Designing a minibinder against ATP synthase subunit delta

The starting design is a 75-residue minibinder that lays two helices against its target, ATP synthase subunit delta. All structures and outcomes here are computed, and none of these binders has been made or measured in a laboratory.

Target sequence: MEEIAQVYSRALFEVAKEHGKLDVVREQLGQFADALEQNRDLAVFFFSPYFSTDEKKEGLRRAVDGADPTFVNFLQTLLERHRMPAIYRIRAEYERLWDQERKLLPVEVTSAIDLDEATVKSIGDRIGEQTGQQVELTSRVDPSILGGIVLRVGNQILDASIKHRLDQLRKHVAQA

Starting binder sequence: STPAERRRIAREKRAIQAYMQGRADGILDEYLAALAELERRGESTPAGRRRAYMRLVDKMVGLYIEVIKAMDAVQ

The predicted pose of the binder on its target:
């Protein structure tokens, strides 16, 4: 069932994300699913009811020797729950989640004066349209920047504020 | 990716950030110059100052789009 594949794929995705292993798990999941598509005997072994869960776990250990523990534990859970036949749908959903995560762009706009909602929306729409990314926009007012604007996108900051200019001047004087 | 490859990527992204921050500094200069021109001409109205501010916003958004595209191109 598609809903079941979505539950398992999101669980795997969130664990992989928490441990900074999104790309490793993506690669290994793809390699495993490809191996099953290319080897009918391997697919029959894991999908059929003729082998016990313990037999399948032993076969799994050999098949994915050296794989990341997060991914191995996930596959063992699929075997225990008799959900291995959903592996192809799980892979497809993981790829969808991975694409969304890669394209999600957090944007924070800091201004010295209030910006109306139409302007804030326009900023987010323009960035999204021209980059093809999903933008999570937040806007805040911080009079302490004295004037100008600060844009934070992900880990990148572009600071066109008067406060930044004054800090640059202080740094220059201290170094002289 | 290898450790050396990750170090190269990090260096390139830092260079892009520094270059783009220099351009943000220039955009602030343009905004301050526009405000000064409005004062000089006796046209420093709330509407005039808001228009100058919206040009600052527009240019900073355009610069961020360039940053996003440049960072994506490194990988």
């Amino acid at each position: 069932m598609e809903e079941i594949a979505q539950v398992y794929s999101r669980a795997l995705f969130e664990v992989a994300k928490e441990h900074g292993k999104l790309d490793v798990v993506r690669e290994q999941l793809g390699q495993f699913a490809d191996a099953l598509e290319q080897n009918r005997d391997l697919a029959v072994f894991f999908f059929s009811p003729y082998f016990s869960t313990d037999e399948k776990k032993e076969g799994l250990r050999r098949a994915v020797d050296g794989a990341d523990p997060t991914f191995v534990n996930f596959l063992q859970t699929l075997l225990e729950r008799h959900r291995m036949p959903a592996i192809y749908r799980i892979r497809a959903e993981y790829e969808r989640l991975w694409d969304q995560e890669r394209k999600l762009l957090p944007v924070e706009v800091t201004s010295a004066i209030d910006l109306d909602e139409a302007t804030v929306k326009s900023i987010g729409d323009r960035i999204g349209e021209q980059t093809g990314q999903q933008v999570e926009l937040t806007s805040r007012v911080d009079p302490s920047i004295l004037g100008g604007i600060v844009l934070r996108v992900g880990n990148q900051i572009l600071d066109a504020s008067i406060k930044h200019r004054l800090d640059q001047l202080r740094k220059h004087v201290a170094q002289a | 990716s290898t450790p050396a490859e990750r170090r190269r990527i990090a260096r390139e992204k830092r260079a892009i950030q520094a270059y783009m921050q220099g351009r943000a500094d220039g955009i602030l200069d343009e905004y301050l110059a526009a405000l000064a021109e409005l004062e000089r001409r006796g046209e420093s109205t709330p509407a005039g100052r808001r228009r100058a501010y919206m040009r600052l916003v527009d240019k900073m958004v355009g610069l961020y789009i360039e940053v996003i595209k440049a960072m994506d191109a490194v990988q």

Residues cited with numbers above 100 belong to the target, and the rest to the binder. On helix 1, Q17 and Q21 hydrogen-bond to the backbone of a target strand, L28 and L32 rest on A160 and I162, and D29 forms a salt bridge with R165. Helix 2 presents a long, mostly nonpolar face, running from Y53 to M71, to target residues that include I123, I127, I149, V153 and L158. Each step makes one swap in the current lead, the best design so far.

Step 1. What happens when D58->E lengthens an acidic side chain on helix 2? Result: Predicted binding stays about the same, and the starting design remains the lead. Aspartate makes a salt bridge and a backbone hydrogen bond with the target's R126, whereas glutamate only grazes it. That pairing apparently contributes little overall.

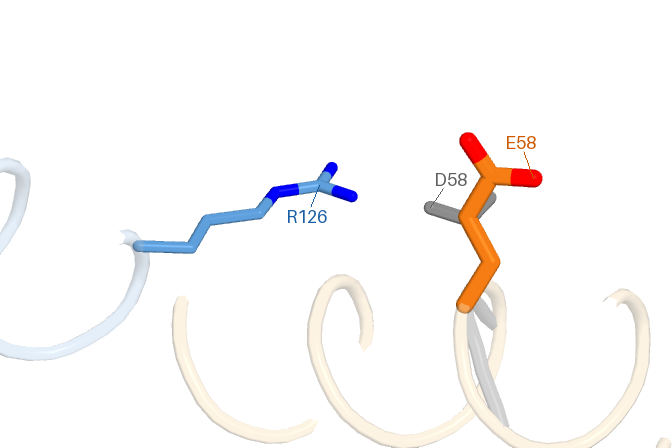
D58->E beside target R126, with the old side chain in gray, the new one in orange and target residues in blue. Here and below, any dashes link polar atoms that lie close in one sampled model; the text counts only contacts that most of the models share.

Step 2. How does V67->N, a polar side chain in place of a nonpolar one, fare late in helix 2? Result: The variant is expected to be a stronger binder and becomes the current lead. Valine rests against the target's L158, while asparagine only brushes L158 and Q156. With no new steady contact, the interface does not explain the gain.

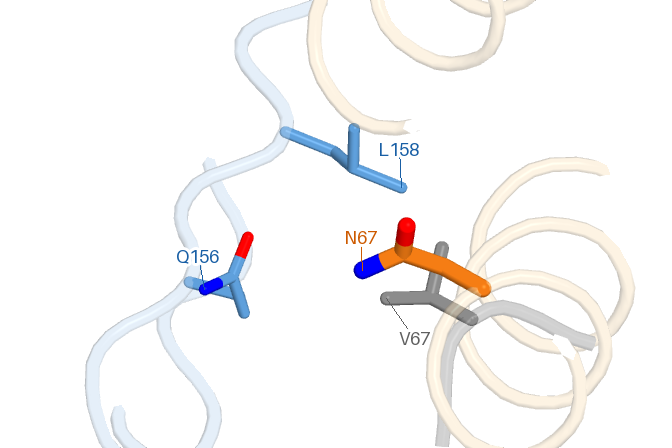
V67->N with target residues Q156 and L158.

Step 3. Does removing a negative charge near the binder's end, with D72->Q, matter? Result: The complex is predicted to be about as stable as before, so D72 stays. Aspartate has no lasting partner in this lead, and glutamine merely skims the target's Q133, which suggests that little is at stake.

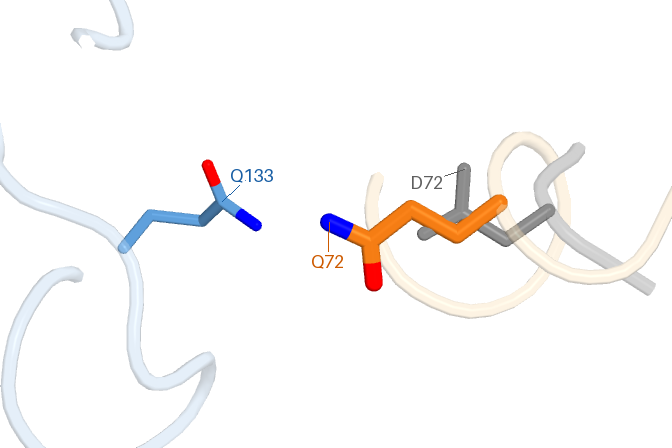
D72->Q near target Q133.

Step 4. What does an aromatic ring do on helix 1, through L32->Y? Result: The swap is predicted to destabilize the complex and is dropped. Both side chains lie against the target's I162, but with tyrosine, binder D25 loses its hydrogen bond to Q168 and L28 picks up S161. The larger ring may nudge the helix into a less favorable position.

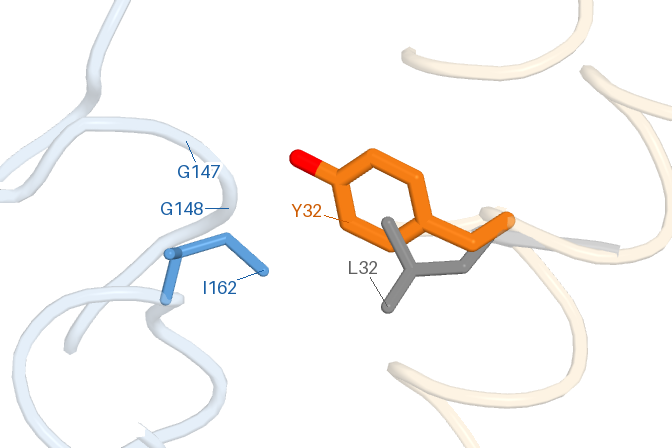
L32->Y with target G147, G148 and I162, the old binder laid onto the new pose.

Step 5. Suppose G62->W trades the smallest residue for the largest on helix 2: what follows? Result: Expected binding hardly moves, and glycine is retained. Glycine scarcely reaches the target's R126, while tryptophan leans on Q130. Elsewhere, L28 gains contact with S161 and D58 loses its backbone hydrogen bond to R126, so gains and losses may cancel.

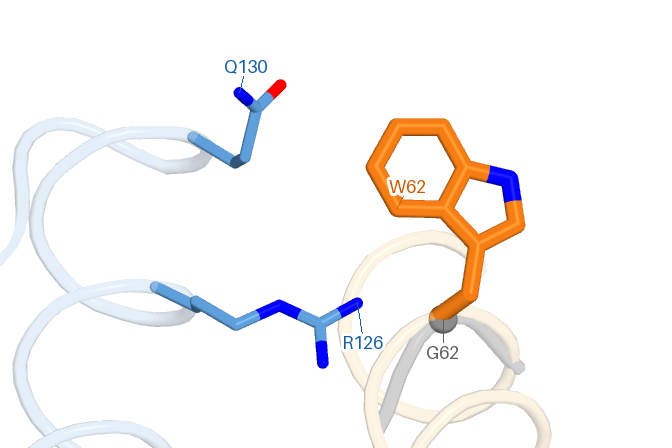
G62->W alongside target R126 and Q130.

Step 6. And what about tryptophan earlier in the same helix, with L56->W? Result: This design is expected to be a far weaker binder, so leucine stays. L56 fits against the target's G148 and I149, but with tryptophan the binder cannot be placed reliably. Glycine lets a neighbor come very close to the backbone, and there is probably no room here for a large, rigid ring system.

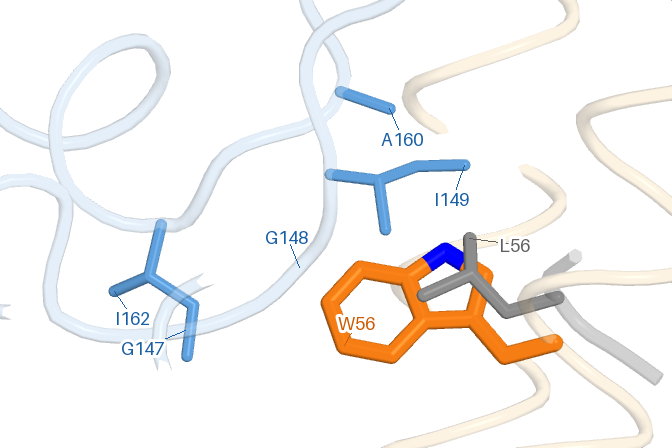
L56->W among target G147, G148, I149, A160 and I162.

Step 7. What comes of shortening a nonpolar side chain on helix 1 with L28->V? Result: Predicted stability is essentially unchanged, and the lead stands. Valine reaches the same target residues as leucine, A160 and R165. Nearby, D25 loses its backbone hydrogen bond to R165 but settles against that residue. The smaller side chain seems sufficient for this patch.

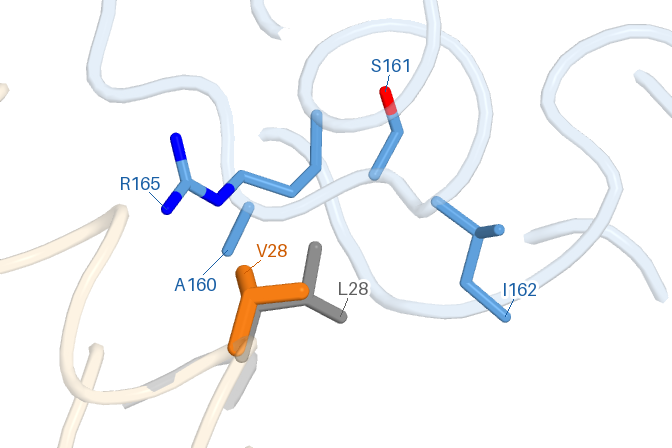
L28->V with target A160, S161, I162 and R165.

Step 8. How does the design respond when I68->V trims one carbon from helix 2? Result: It is expected to bind about equally well, and I68 remains. Isoleucine meets the target's L105 and T131, and valine keeps only T131. The hydrogen bond from D25 to Q168 also disappears, so losing that bond is unlikely to be the whole explanation for step 4.

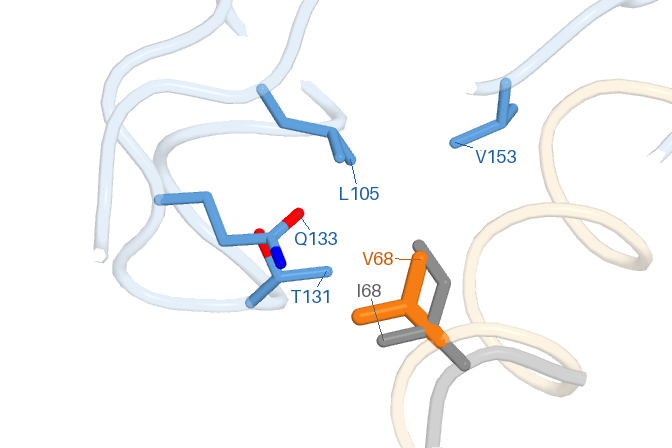
I68->V near target L105, T131, Q133 and V153.

Step 9. What if Y64->A takes a whole aromatic ring off helix 2? Result: The swap is predicted to stabilize the complex greatly, and it joins V67->N in the current lead. Tyrosine presses on the target's L151, V153 and L158, which alanine only just reaches, and binder I68 now gains contact with V153. One plausible reading is that the ring gets in its neighbors' way and the helix seats better without it.

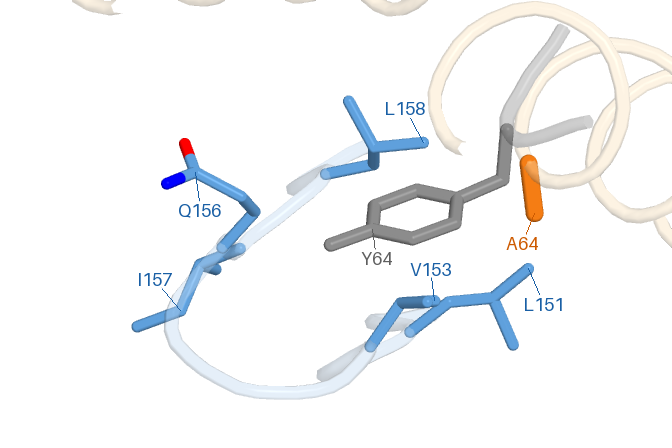
Y64->A facing target L151, V153, Q156, I157 and L158.

Step 10. What does a positive charge bring to helix 1, with L28->R? Result: Neither stronger nor weaker binding is expected, and leucine is kept. Arginine still lies along the target's A160 and R165, perhaps using its hydrocarbon stem as leucine would, although its charge sits near that of R165. D25 loses its backbone hydrogen bond to R165, and Y53 lets go of A112 and I113, without evident cost.

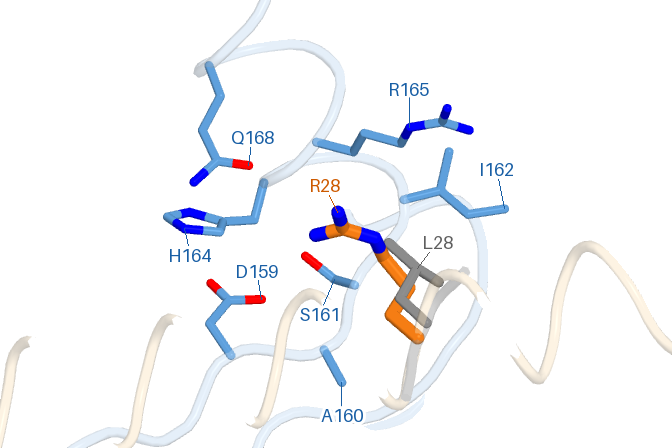
L28->R with nearby target residues, including A160, I162 and R165.

Step 11. Does the extra reach of D29->E on helix 1 make a difference? Result: The predicted complex is about equally stable, so the swap is not adopted. Either acid forms a salt bridge with the target's R165, and glutamate also rests against it. Binder R50 gains a salt bridge to D116, while D25 and Y53 lose the same contacts as in step 10, possibly an even trade.

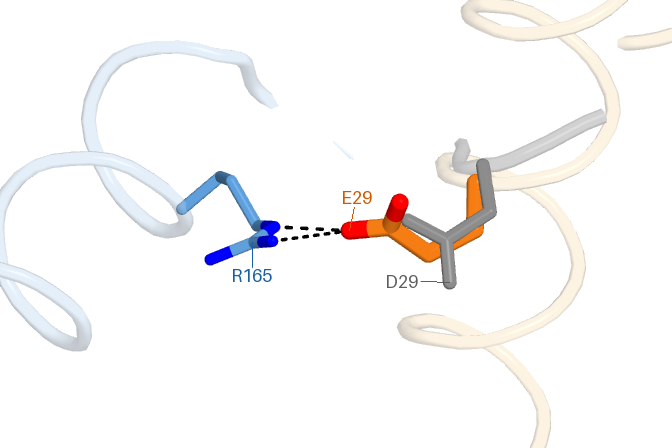
D29->E next to target R165.

Step 12. What happens when Y19->E replaces a ring with an acid on helix 1? Result: Expected binding is much the same, and the lead keeps Y19. Neither residue has a steady contact with the target, which probably explains why so large a chemical change has so little effect.

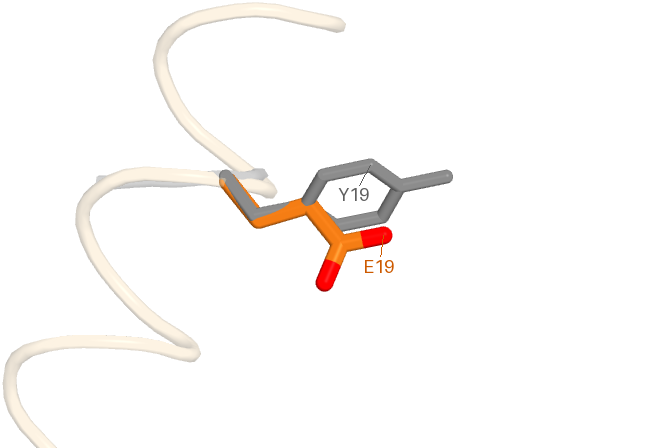
Y19->E, with no target residue close enough to be drawn.

Step 13. How does asparagine fare in place of isoleucine on helix 2, with I65->N? Result: The swap leaves predicted stability roughly level and is set aside. Isoleucine spans the target's R126, I127, Q130 and T131, while asparagine holds only Q130. Y53 and V61 also lose contacts, but a new hydrogen bond from D25 to H164 and a salt bridge from R50 to D116 may compensate.

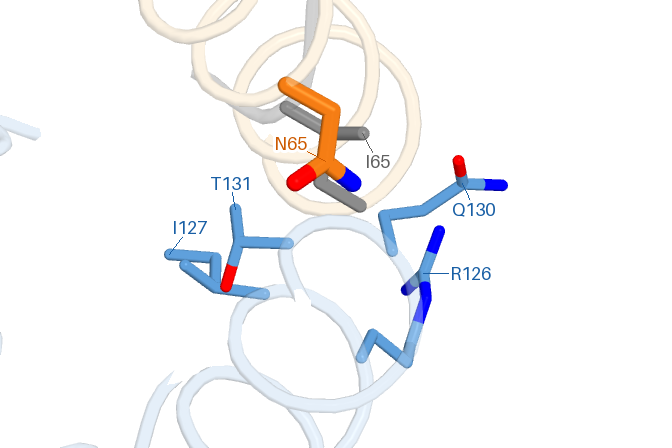
I65->N with target R126, I127, Q130 and T131.

Step 14. What follows from Y53->I, a branched side chain for an aromatic one early in helix 2? Result: The variant is expected to be a comparable binder, and tyrosine stays. Y53 hydrogen-bonds to the target backbone at A112 and G148 and lies against I113 and G148, whereas isoleucine makes only glancing contact with L115 and I149. Elsewhere L28 gains S161, V61 loses I127 and D72 loses Q133. The contacts do not explain why these losses cost so little.

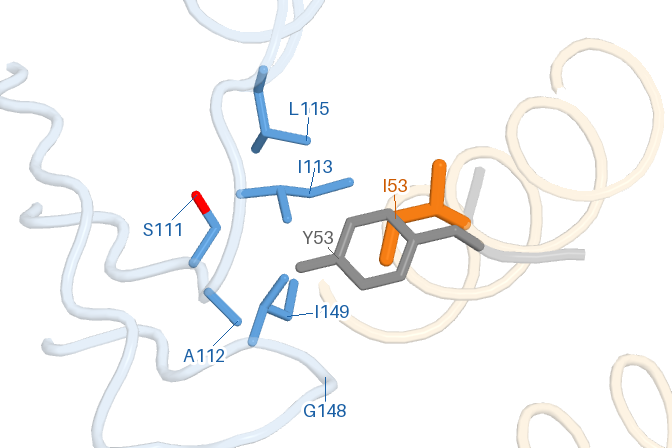
Y53->I among target residues including A112, I113, L115, G148 and I149.

Step 15. Back at position 58, what does D58->Y do by exchanging charge for a ring? Result: No real change in binding is predicted, so aspartate remains. Tyrosine gives up the salt bridge to the target's R126, lying against that residue instead and hydrogen-bonding to S122. M60 gains L151, while Q21 loses H164 and V61 loses R126. As in step 1, the salt bridge looks dispensable.

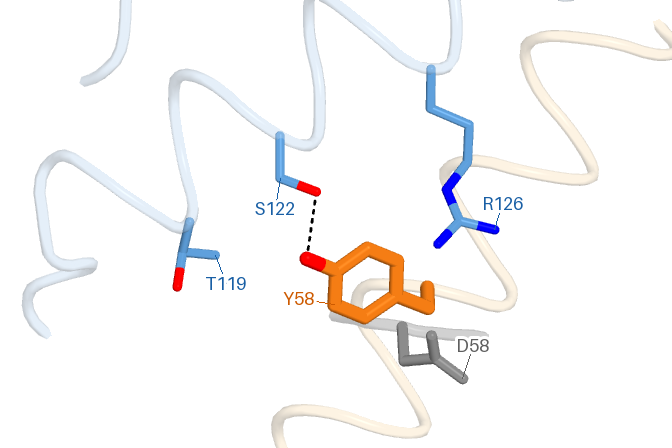
D58->Y beside target T119, S122 and R126.

Step 16. What is the effect of lengthening another acid on helix 1, with D25->E? Result: Predicted stability holds about steady, as does the lead. Both residues make the backbone hydrogen bond to the target's R165. Glutamate bonds to H164 instead of Q168 and rests against it, while L28 gains I162. One polar partner seems to serve as well as the other.

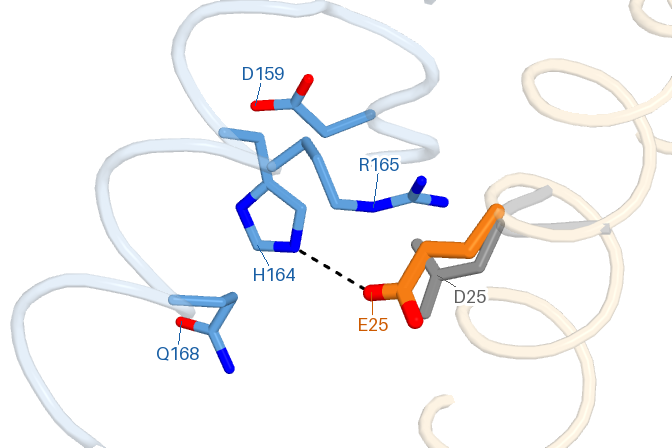
D25->E with target D159, H164, R165 and Q168.

Step 17. How does R50->W, a large ring in place of a positive charge, play out early in helix 2? Result: The design is expected to bind much as before, and R50 is kept. In this lead arginine only brushes the target loop at I113, D114 and D116. Tryptophan settles on L115, but Y53 loses A112 and I113 and V61 loses I127, which may offset the new nonpolar contact.

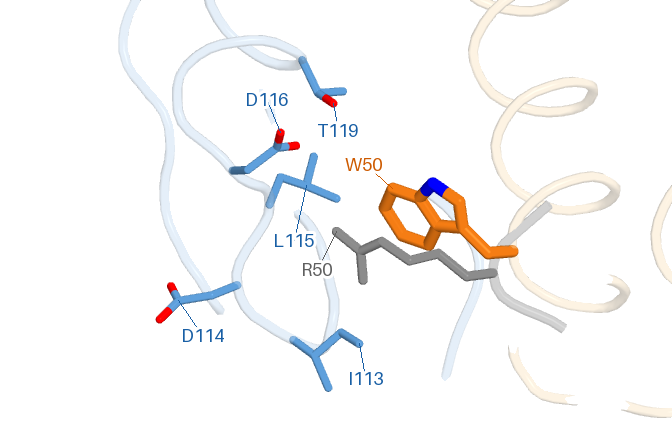
R50->W near target I113, D114, L115, D116 and T119.

The best design overall carries V67->N/Y64->A. It is expected to be a far stronger binder than the starting design, and its interface is predicted with confidence.

Final binder sequence: STPAERRRIAREKRAIQAYMQGRADGILDEYLAALAELERRGESTPAGRRRAYMRLVDKMVGLAIENIKAMDAVQ

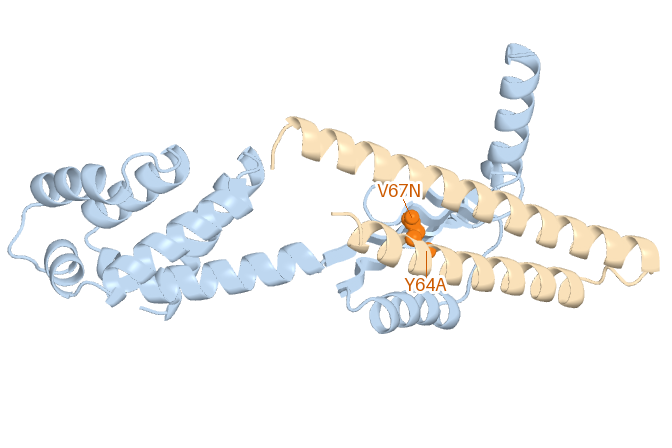
The whole final complex, with the target in pale blue, the binder in pale orange and the side chains changed by V67->N/Y64->A as orange spheres.

What, then, does this target want from a binder? The predictions favor a nonpolar face on helix 2, where L56, V57, M60, V61 and L63 cover the target's I123, I127, G148, I149 and L158, and I68 reaches L105 and V153. On helix 1, L28 and L32 cover A160 and I162, while polar Q21, D25 and D29 engage D159, H164, R165 and Q168. Positions 21, 57, 60, 61 and 63 are never varied, so their roles rest on modelled contacts alone.

Beside the target's L158, the predictions prefer small alanine to tyrosine at binder position 64, and polar asparagine to valine at 67. They favor keeping leucine at 32 and especially at 56, where the bulky aromatic replacements are the changes to avoid. Positions 25, 28, 29, 50, 53, 58, 62, 65 and 68 accept the alternatives tried, without predicted benefit. Against this surface, side chains that fit the available space appear to matter more than added contacts.